Side-chain replacements in a minibinder against a PSD13 N-terminal domain-containing protein

The starting design was a helical minibinder of 91 residues, with its first two helices and the loop between them lying against a largely helical face of the target, a PSD13 N-terminal domain-containing protein from Pentapetalae. Every structure and outcome described here was predicted by computer, and none was measured.

Target sequence: MAALQYLDSLRNEHPELSDWYSSLADLYQKKLWHQLTLKLDQFVALTFFQAGDALIKLYHNFITDFETKINLLKLAHFAVIVSRQYSEKEAAISYLEGVIEKLRATKEKRIEEPILYIEMQVAKFKLELGDQKECKKLLEDGKSTLDSMDGVDPSVYASYYWVSSQYHKFRQEFAEFYKSALLYLGYTSVDSLSESFKLVCFYRLMCFFPCKRITS

Starting binder sequence: GLEEELEELAEIVYKLLIEIIEVLFSSRNRQYSKEYRKLLQEIPDAIAKAVEVIERAEEDGVDEEDLEELEDLIDEIEEIIEKMIELIERN

In silico complex, binder last:
């Protein structure tokens, strides 16, 4: 009820997104949780959400209503996207830790996968704040968790190796940087890869290559 | 001399890294394949070892053991790239 009223208010406030909000409301009313998740995946990727705090409000007023009904890794994906809209990294971390606590409170099997995905975003924020020790701890615990699981979703590996690559780059440990960066690229979705993204990845990787002849 | 050979082998590793990046960009849904994941685990390890050898040799001086290790790693990387290309072309 409150979730539908919230969507109605958004349809009125943002007529350009009216079709999106109508589709989300219909799927929510029909309790088609998987299809709602697929629609939300497309919705949060819109350029409209690149600025502002609209996703923070969407999470707290809409997604939380059915968070126990959807795939928990998908919930983790949404939470990480939402966290990026916080202006303060400490607030983003506090939000993510709250999501982790909700996940731990469930009785679901294999909760380690969605929690690890969120913890890697926490580790990324910690690294950006200069807390290298906590980032390292999260990466070490995360690797142990990854090694203990079977059939892990590629997005979890990609998230882990992205943060690992940034950590090692910051530490100027370039052998481990190349290892982590290549593993990240290997697990990244091809559908999200453009030629401009490829060129940026190439430039970032190759500028750290050790050889005086090549780099001069 | 040994330093010239190091530079030649490092250039080969650099070009192989370019080829790896191209291969990683070239297939759909590859990240779910167990065969792909096996190859993906092998090639970054070999690259990391090669980078480490090059870094150490550039800093501390190169010896024949370094060159032999790089030659072996280059052969390993080339073999893995060939396997990855075959996998991608089959799918």
């Amino acid at each position: 009820m409150a979730a539908l009223q919230y969507l109605d208010s958004l349809r009125n406030e943002h007529p350009e997104l009216s079709d999106w909000y109508s589709s989300l409301a219909d799927l929510y009313q029909k309790k088609l949780w998987h299809q709602l998740t697929l629609k939300l995946d497309q919705f949060v990727a819109l350029t409209f959400f690149q600025a502002g705090d609209a996703l923070i409000k969407l999470y707290h007023n809409f997604i939380t209503d059915f968070e126990t009904k959807i795939n928990l890794l998908k919930l983790a994906h949404f939470a990480v996207i939402v966290s990026r809209q916080y202006s303060e990294k400490e607030a983003a971390i506090s939000y993510l830790e709250g999501v982790i606590e909700k996940l731990r409170a469930t009785k679901e099997k294999r909760i380690e996968e969605p929690i690890l995905y969120i913890e890697m975003q926490v580790a990324k924020f910690k690294l950006e704040l200069g807390d290298q020790k906590e980032c390292k701890k999260l990466l070490e615990d995360g690797k142990s968790t990854l090694d203990s699981m079977d059939g892990v979703d590629p997005s979890v590996y990609a998230s882990y190796y992205w943060v690992s690559s940034q950590y090692h780059k910051f530490r100027q440990e370039f052998a481990e940087f190349y290892k982590s960066a290549l593993l990240y690229l290997g697990y990244t979705s091809v559908d999200s890869l453009s030629e401009s993204f490829k060129l940026v990845c190439f430039y970032r990787l190759m500028c750290f290559f050790p050889c005086k002849r090549i780099t001069s | 001399g040994l330093e010239e050979e190091l530079e030649e082998l490092a250039e080969i590793v650099y070009k192989l890294l370019i080829e790896i990046i191209e291969v990683l960009f070239s297939s759909r849904n590859r990240q779910y394949s167990k065969e792909y994941r096996k190859l993906l685990q092998e090639i970054p390890d070999a690259i990391a070892k090669a980078v480490e050898v090059i870094e150490r040799a550039e800093e501390d001086g190169v010896d024949e053991e370094d060159l032999e290790e790089l030659e072996d790693l280059i052969d390993e990387i080339e073999e893995i790239i060939e396997k990855m290309i075959e996998l991608i072309e089959r799918n």

The binder's first helix laid V13, Y14, L17, I21 and F25 along a hydrophobic stretch of the target that included F197, F202, L205, M206 and F209. Its loop reached the target's P154 and Y187. Its second helix covered the target's A175, Y178, L182 and L183, and the binder's D45 formed a salt bridge with the target's K179. Each variant was built on the running best and compared with it.

I47F changed a second-helix isoleucine that rested against the target's L182. The variant ranked better and became the running best. The phenylalanine kept L182 and also reached the target's Y178 and F209, while the binder's L17, I20 and L24 gained leucine contacts. The larger ring probably filled hydrophobic space that isoleucine could not span, outweighing some lost packing at the binder's Y36 and R37.

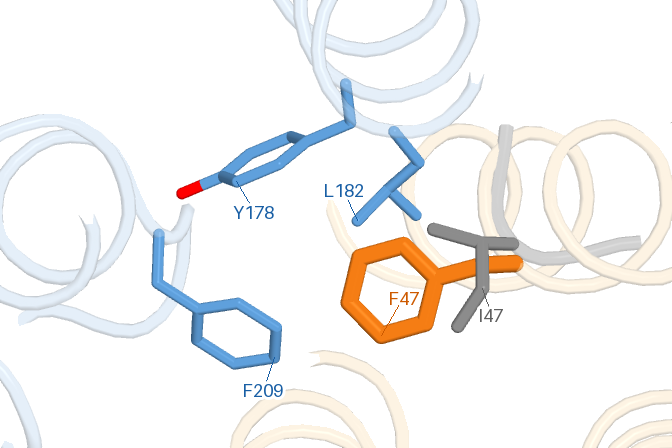
I47F beside the target's Y178, L182 and F209, with the old side chain in gray, the new one in orange and target residues in blue. In every panel, a dashed line is a polar contact in that particular model; only those that persist from model to model count as bonds in the text.

Y14E put an acid in place of a first-helix tyrosine that lay on the target's M206, F209 and I214. It was predicted to be neutral and was not kept. Glutamate lost I214 but still touched M206 and F209, so the carbon portion of its side chain may have supplied enough packing.

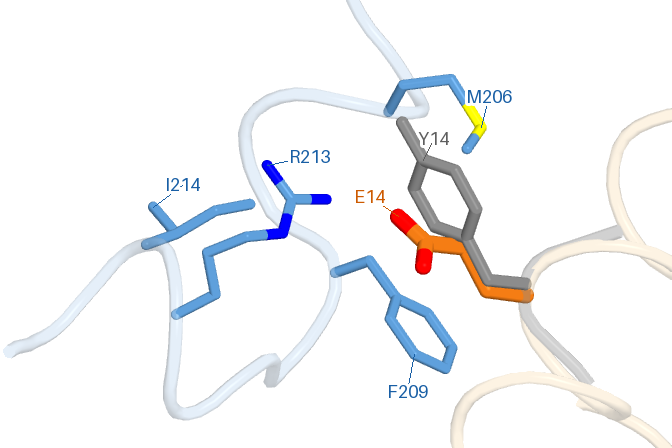
Y14E with the target's M206, F209, R213 and I214.

In A10V/L17F/Q41L, the original alanine touched the target's C211, the leucine sat among Y178, L182, L205 and M206, and the second-helix glutamine only grazed Y161, L183 and Y187. This combination scored below the running best and was dropped. V10 had no stable contact, F17 lost M206, and L41 remained marginal. The salt bridges from the binder's E7 and E22 to the target's R213 and K198 also disappeared. A rigid ring at the enclosed position 17 may have shifted the first helix, but no replacement was tested alone.

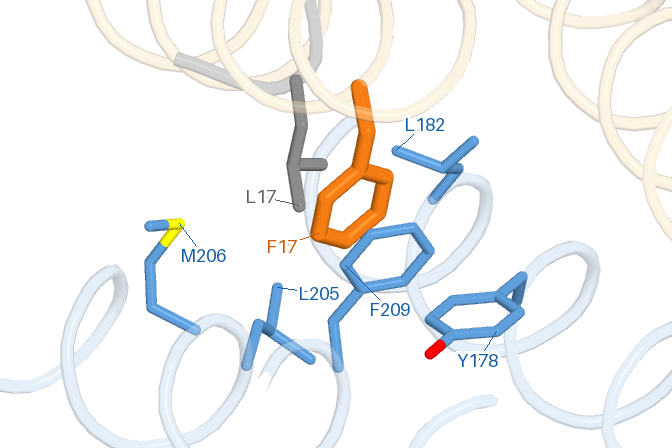
L17F among the target's Y178, L182, L205, M206 and F209.

E58W replaced a second-helix glutamate that just brushed the target's P210 and C211. The ranking hardly moved, and the glutamate stayed. Tryptophan reached the target's I214, but the binder's A10 and I54 lost their contacts with C211 and F209, suggesting a trade of one patch of packing for another.

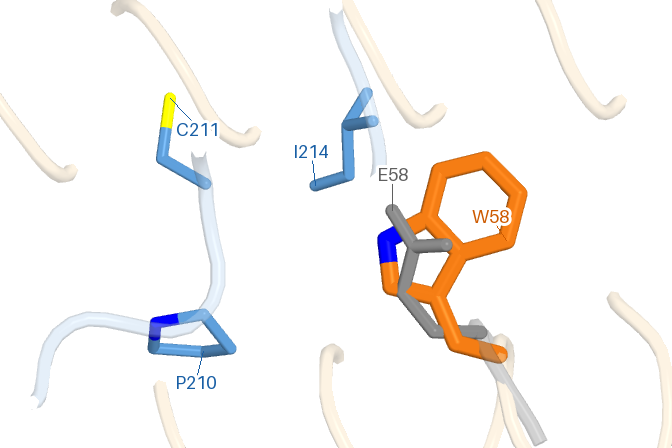
E58W near the target's P210, C211 and I214.

A10M/I18K/P44A altered the alanine on the target's C211, a first-helix isoleucine on F202 and M206, and a second-helix proline on K179, L182 and L183. Together they were predicted to be beneficial, and all three joined I47F in the running best. M10 reached the target's P210, K18 scarcely met F202, and A44 kept K179 and L183. The binder's Y36 and R37 also recovered their packing on G186 and Y187. Removing a proline from within a helix may have let it settle more comfortably, although the credit cannot be assigned to any one replacement.

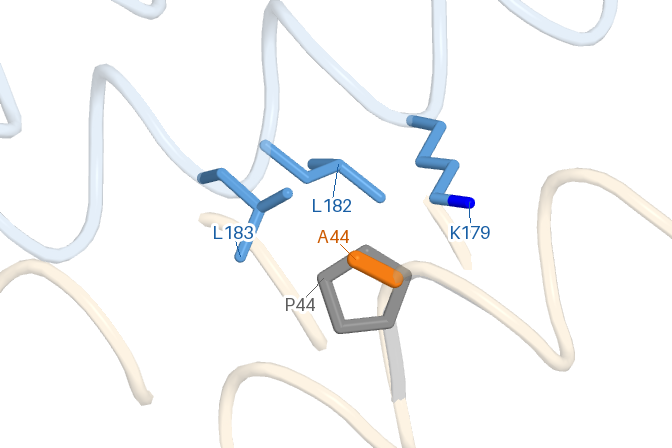
P44A facing the target's K179, L182 and L183.

D45E/E59K/K83E lengthened the acid paired with the target's K179 and reversed charges on the second and third helices, at positions with no lasting target contact. The variant ranked level with the running best and was set aside. E45 preserved the salt bridge and added packing on K179, while K59 and E83 stayed clear of the target. Either acid seemed able to reach the flexible lysine.

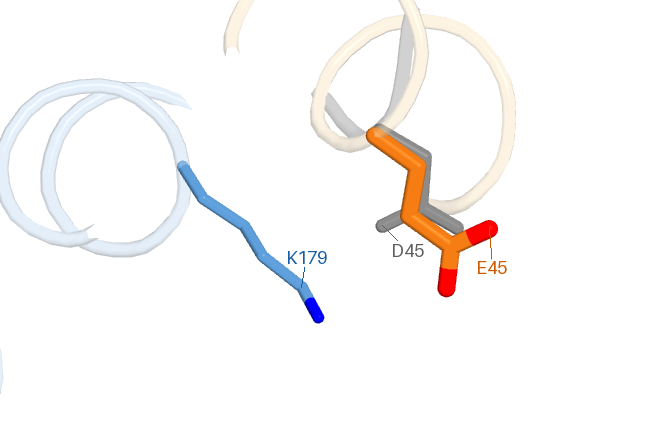
D45E opposite the target's K179.

Y14E/R30L/Y32R involved the tyrosine on the target's M206 and F209, a loop arginine with no steady partner, and a loop tyrosine that hydrogen-bonded to D153 and lay against P154. The predicted effect was neutral, so none was retained. E14 kept its packing, L30 found no partner, and R32 formed a salt bridge with D153 while staying on P154. One polar interaction had apparently substituted for another.

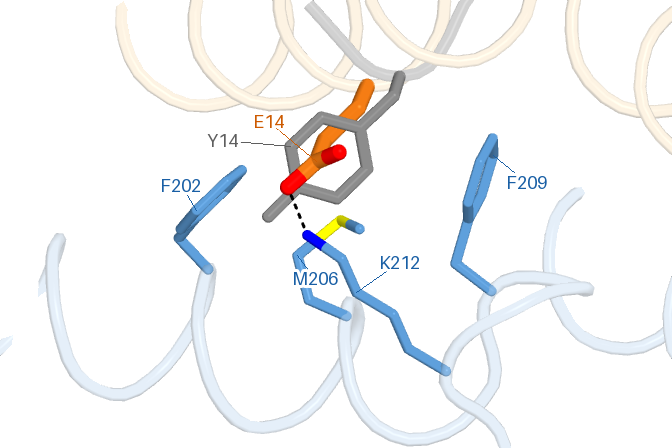
Y14E with the target's F202, M206, F209 and K212.

R28K exchanged a loop arginine that leaned on the target's V190 and L193. It scored neither above nor below the running best, which kept its arginine. Lysine held V190, gave up L193 and hydrogen-bonded to the backbone of the target's L185, plausibly an even exchange.

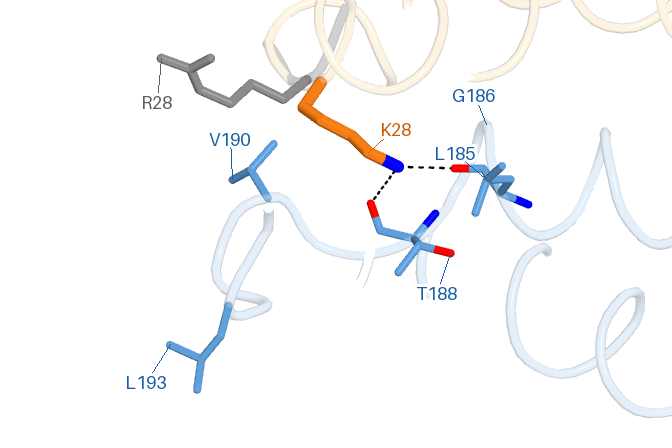
R28K near the target's L185, G186, T188, V190 and L193.

E52Q removed the charge from a second-helix glutamate at the fringe of the target's A175. This was predicted to be neutral and went no further. Glutamine settled onto A175, but such a small surface probably had little to offer.

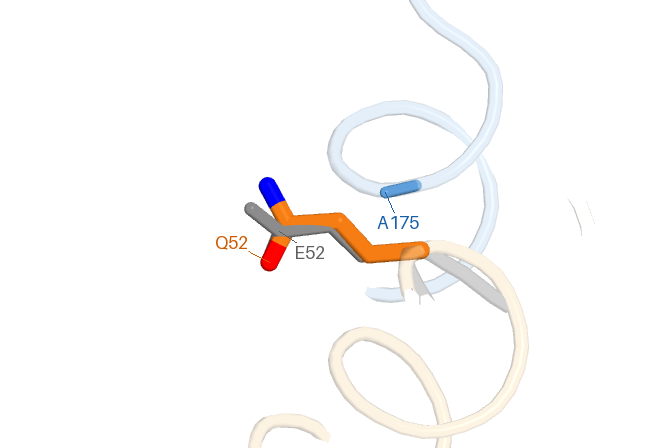
E52Q beside the target's A175.

Y14E/S33N/Q41H changed the tyrosine on the target's M206 and F209, a loop serine without a regular contact, and the glutamine now resting on L183. The ranking was essentially unchanged, and the running best stood. E14 packed as before and N33 stayed free. H41 added packing on the target's Y161 and Y187 and a hydrogen bond to Y187, while the binder's E52 came near the like-charged E176 of the target. These effects may have been small or may have offset each other.

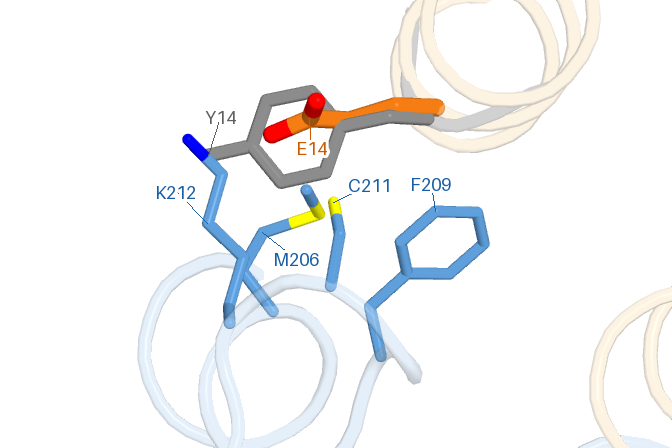
Y14E with the target's M206, F209, C211 and K212.

A48M enlarged a second-helix alanine lying against the target's K179. It ranked about the same and was not adopted. Methionine spread across the target's A175, E176 and K179, and the binder's E52 again approached E176. Covering this mostly charged surface with a hydrophobic chain probably earned little.

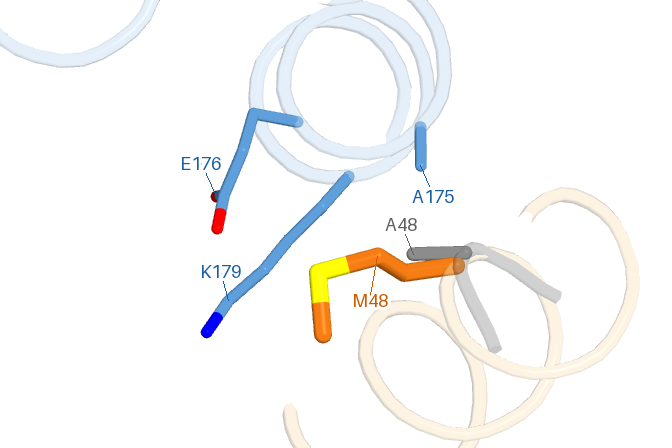
A48M against the target's A175, E176 and K179.

M10A/Q31E/Y32R replaced the methionine on the target's P210 and the loop tyrosine on D153 and P154. It also replaced a loop glutamine that packed on P154 and Y187 and hydrogen-bonded to the backbone of G186 and T188. The set was predicted to be neutral and was not carried forward. A10 made only glancing contacts, E31 kept just P154, and R32 had no steady partner. New packing by the binder's I54 on F209 and E55 on P210 may have compensated. The result also cast doubt on methionine as the source of the earlier gain.

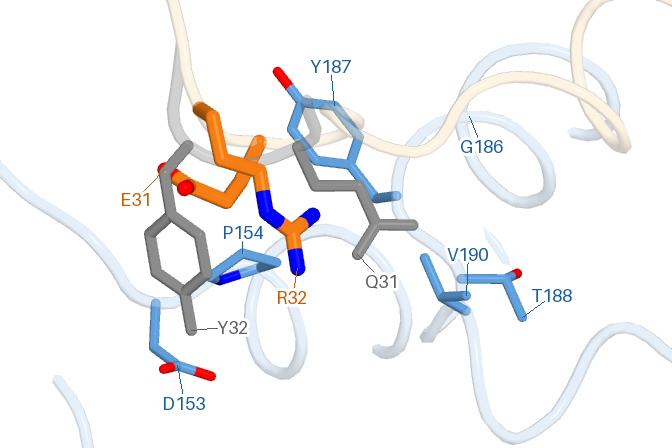
Q31E and Y32R near the target's D153, P154, G186, Y187, T188 and V190.

Q41H, now on its own, replaced the glutamine on the target's L183. It scored on a par with the running best, and glutamine remained. Histidine again packed on Y161, L183 and Y187 and hydrogen-bonded to Y187. The contacts do not explain why this brought no gain.

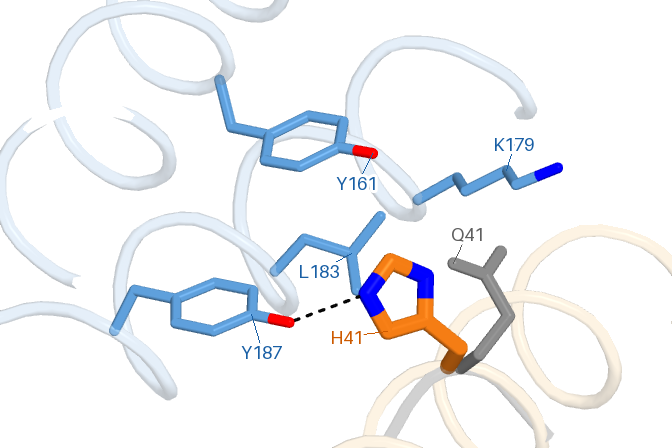
Q41H among the target's Y161, K179, L183 and Y187.

R28M/R37D/D45P changed the arginine on the target's V190 and L193, a second-helix arginine that packed on Y187 and hydrogen-bonded to the backbone of V152, and the aspartate paired with K179. The variant ranked no better or worse and was left behind. M28 lay on the target's L185, T188, V190 and F197, D37 hydrogen-bonded to Y187, and P45 touched K179 without a salt bridge. Hydrophobic gains may have balanced the polar losses. A proline was thus tolerated here, which cautions against a simple helix-breaking explanation at position 44.

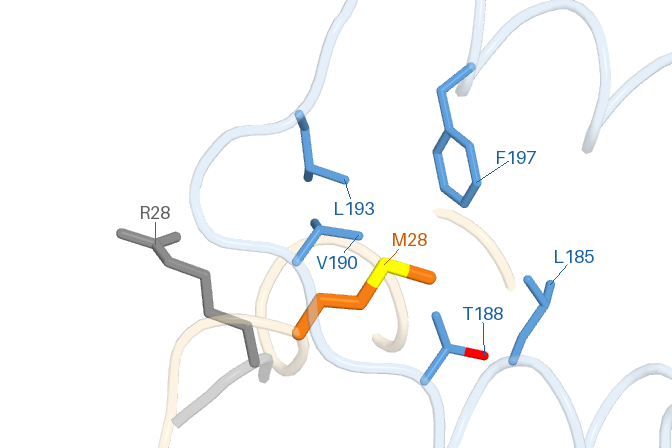
R28M with the target's L185, T188, V190, L193 and F197.

E42Q neutralized a second-helix glutamate that had no persistent target contact. The prediction was neutral, and the replacement was not kept. Glutamine made no contact either, which likely explains the indifference.

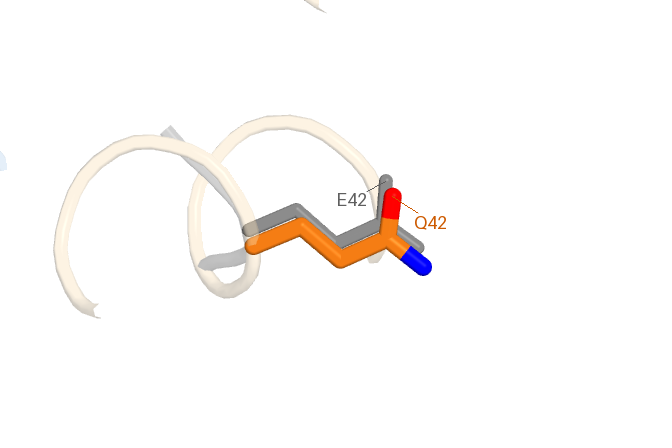
E42Q, with no target residue close enough to be drawn.

E7K reversed the charge of a first-helix glutamate that had lost its salt bridge to the target's R213 when A10M/I18K/P44A was adopted. It ranked alongside the running best without displacing it. Lysine found no stable partner, so charge at this position seemed to matter little.

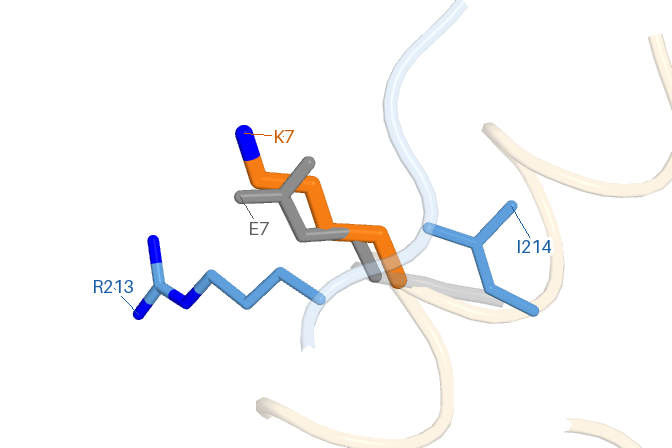
E7K near the target's R213 and I214.

A44S added a hydroxyl to the alanine against the target's K179 and L183. It was predicted to be neutral, and alanine stayed. Serine kept the same contacts, suggesting that either small side chain fitted.

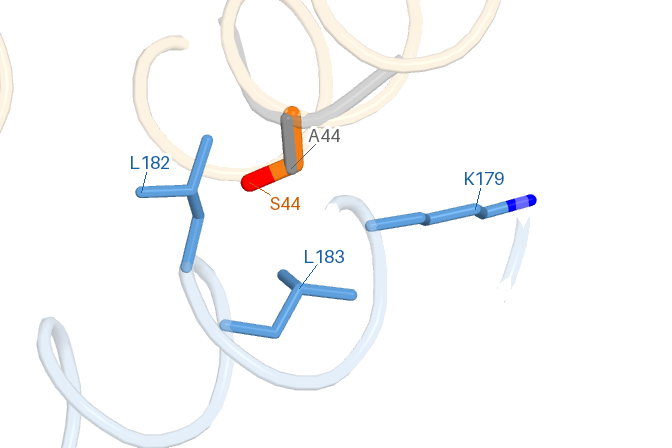
A44S facing the target's K179, L182 and L183.

The best design overall was therefore A10M/I18K/P44A/I47F. It ranked better than the starting design, and its interface was predicted with confidence.

Final binder sequence: GLEEELEELMEIVYKLLKEIIEVLFSSRNRQYSKEYRKLLQEIADAFAKAVEVIERAEEDGVDEEDLEELEDLIDEIEEIIEKMIELIERN

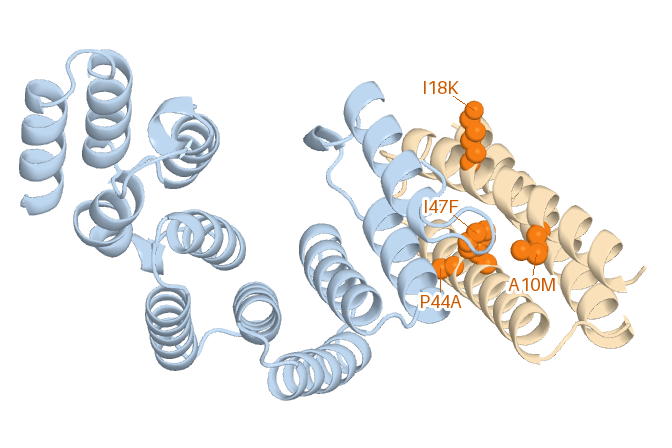
The final complex, with the target in pale blue, the binder in pale orange and the side chains that differ from the start as orange spheres.

Against this target, the predictions favor continuous hydrophobic cover from Y178 and L182 across to F202, L205, M206 and F209. The clearest preference is for phenylalanine over isoleucine at binder position 47, where the ring spans the target's Y178, L182 and F209. The binder's V13, L17, I20, I21, F25, L40 and V51 supply much of the remaining nonpolar contact, although most were never varied. A small residue suits position 44, and methionine at 10 and lysine at 18 are supported only in combination with alanine there.

Around that core, the modelled loop and the start of the second helix hydrogen-bond to the target near D153 and G186, and an acid at binder position 45 pairs with K179. These positions tolerated substitution, as did position 14. The predictions favor avoiding A10V/L17F/Q41L as a set, and they give no reason to add bulk at 41, 48 or 58 or to alter charges that have no partner on the target.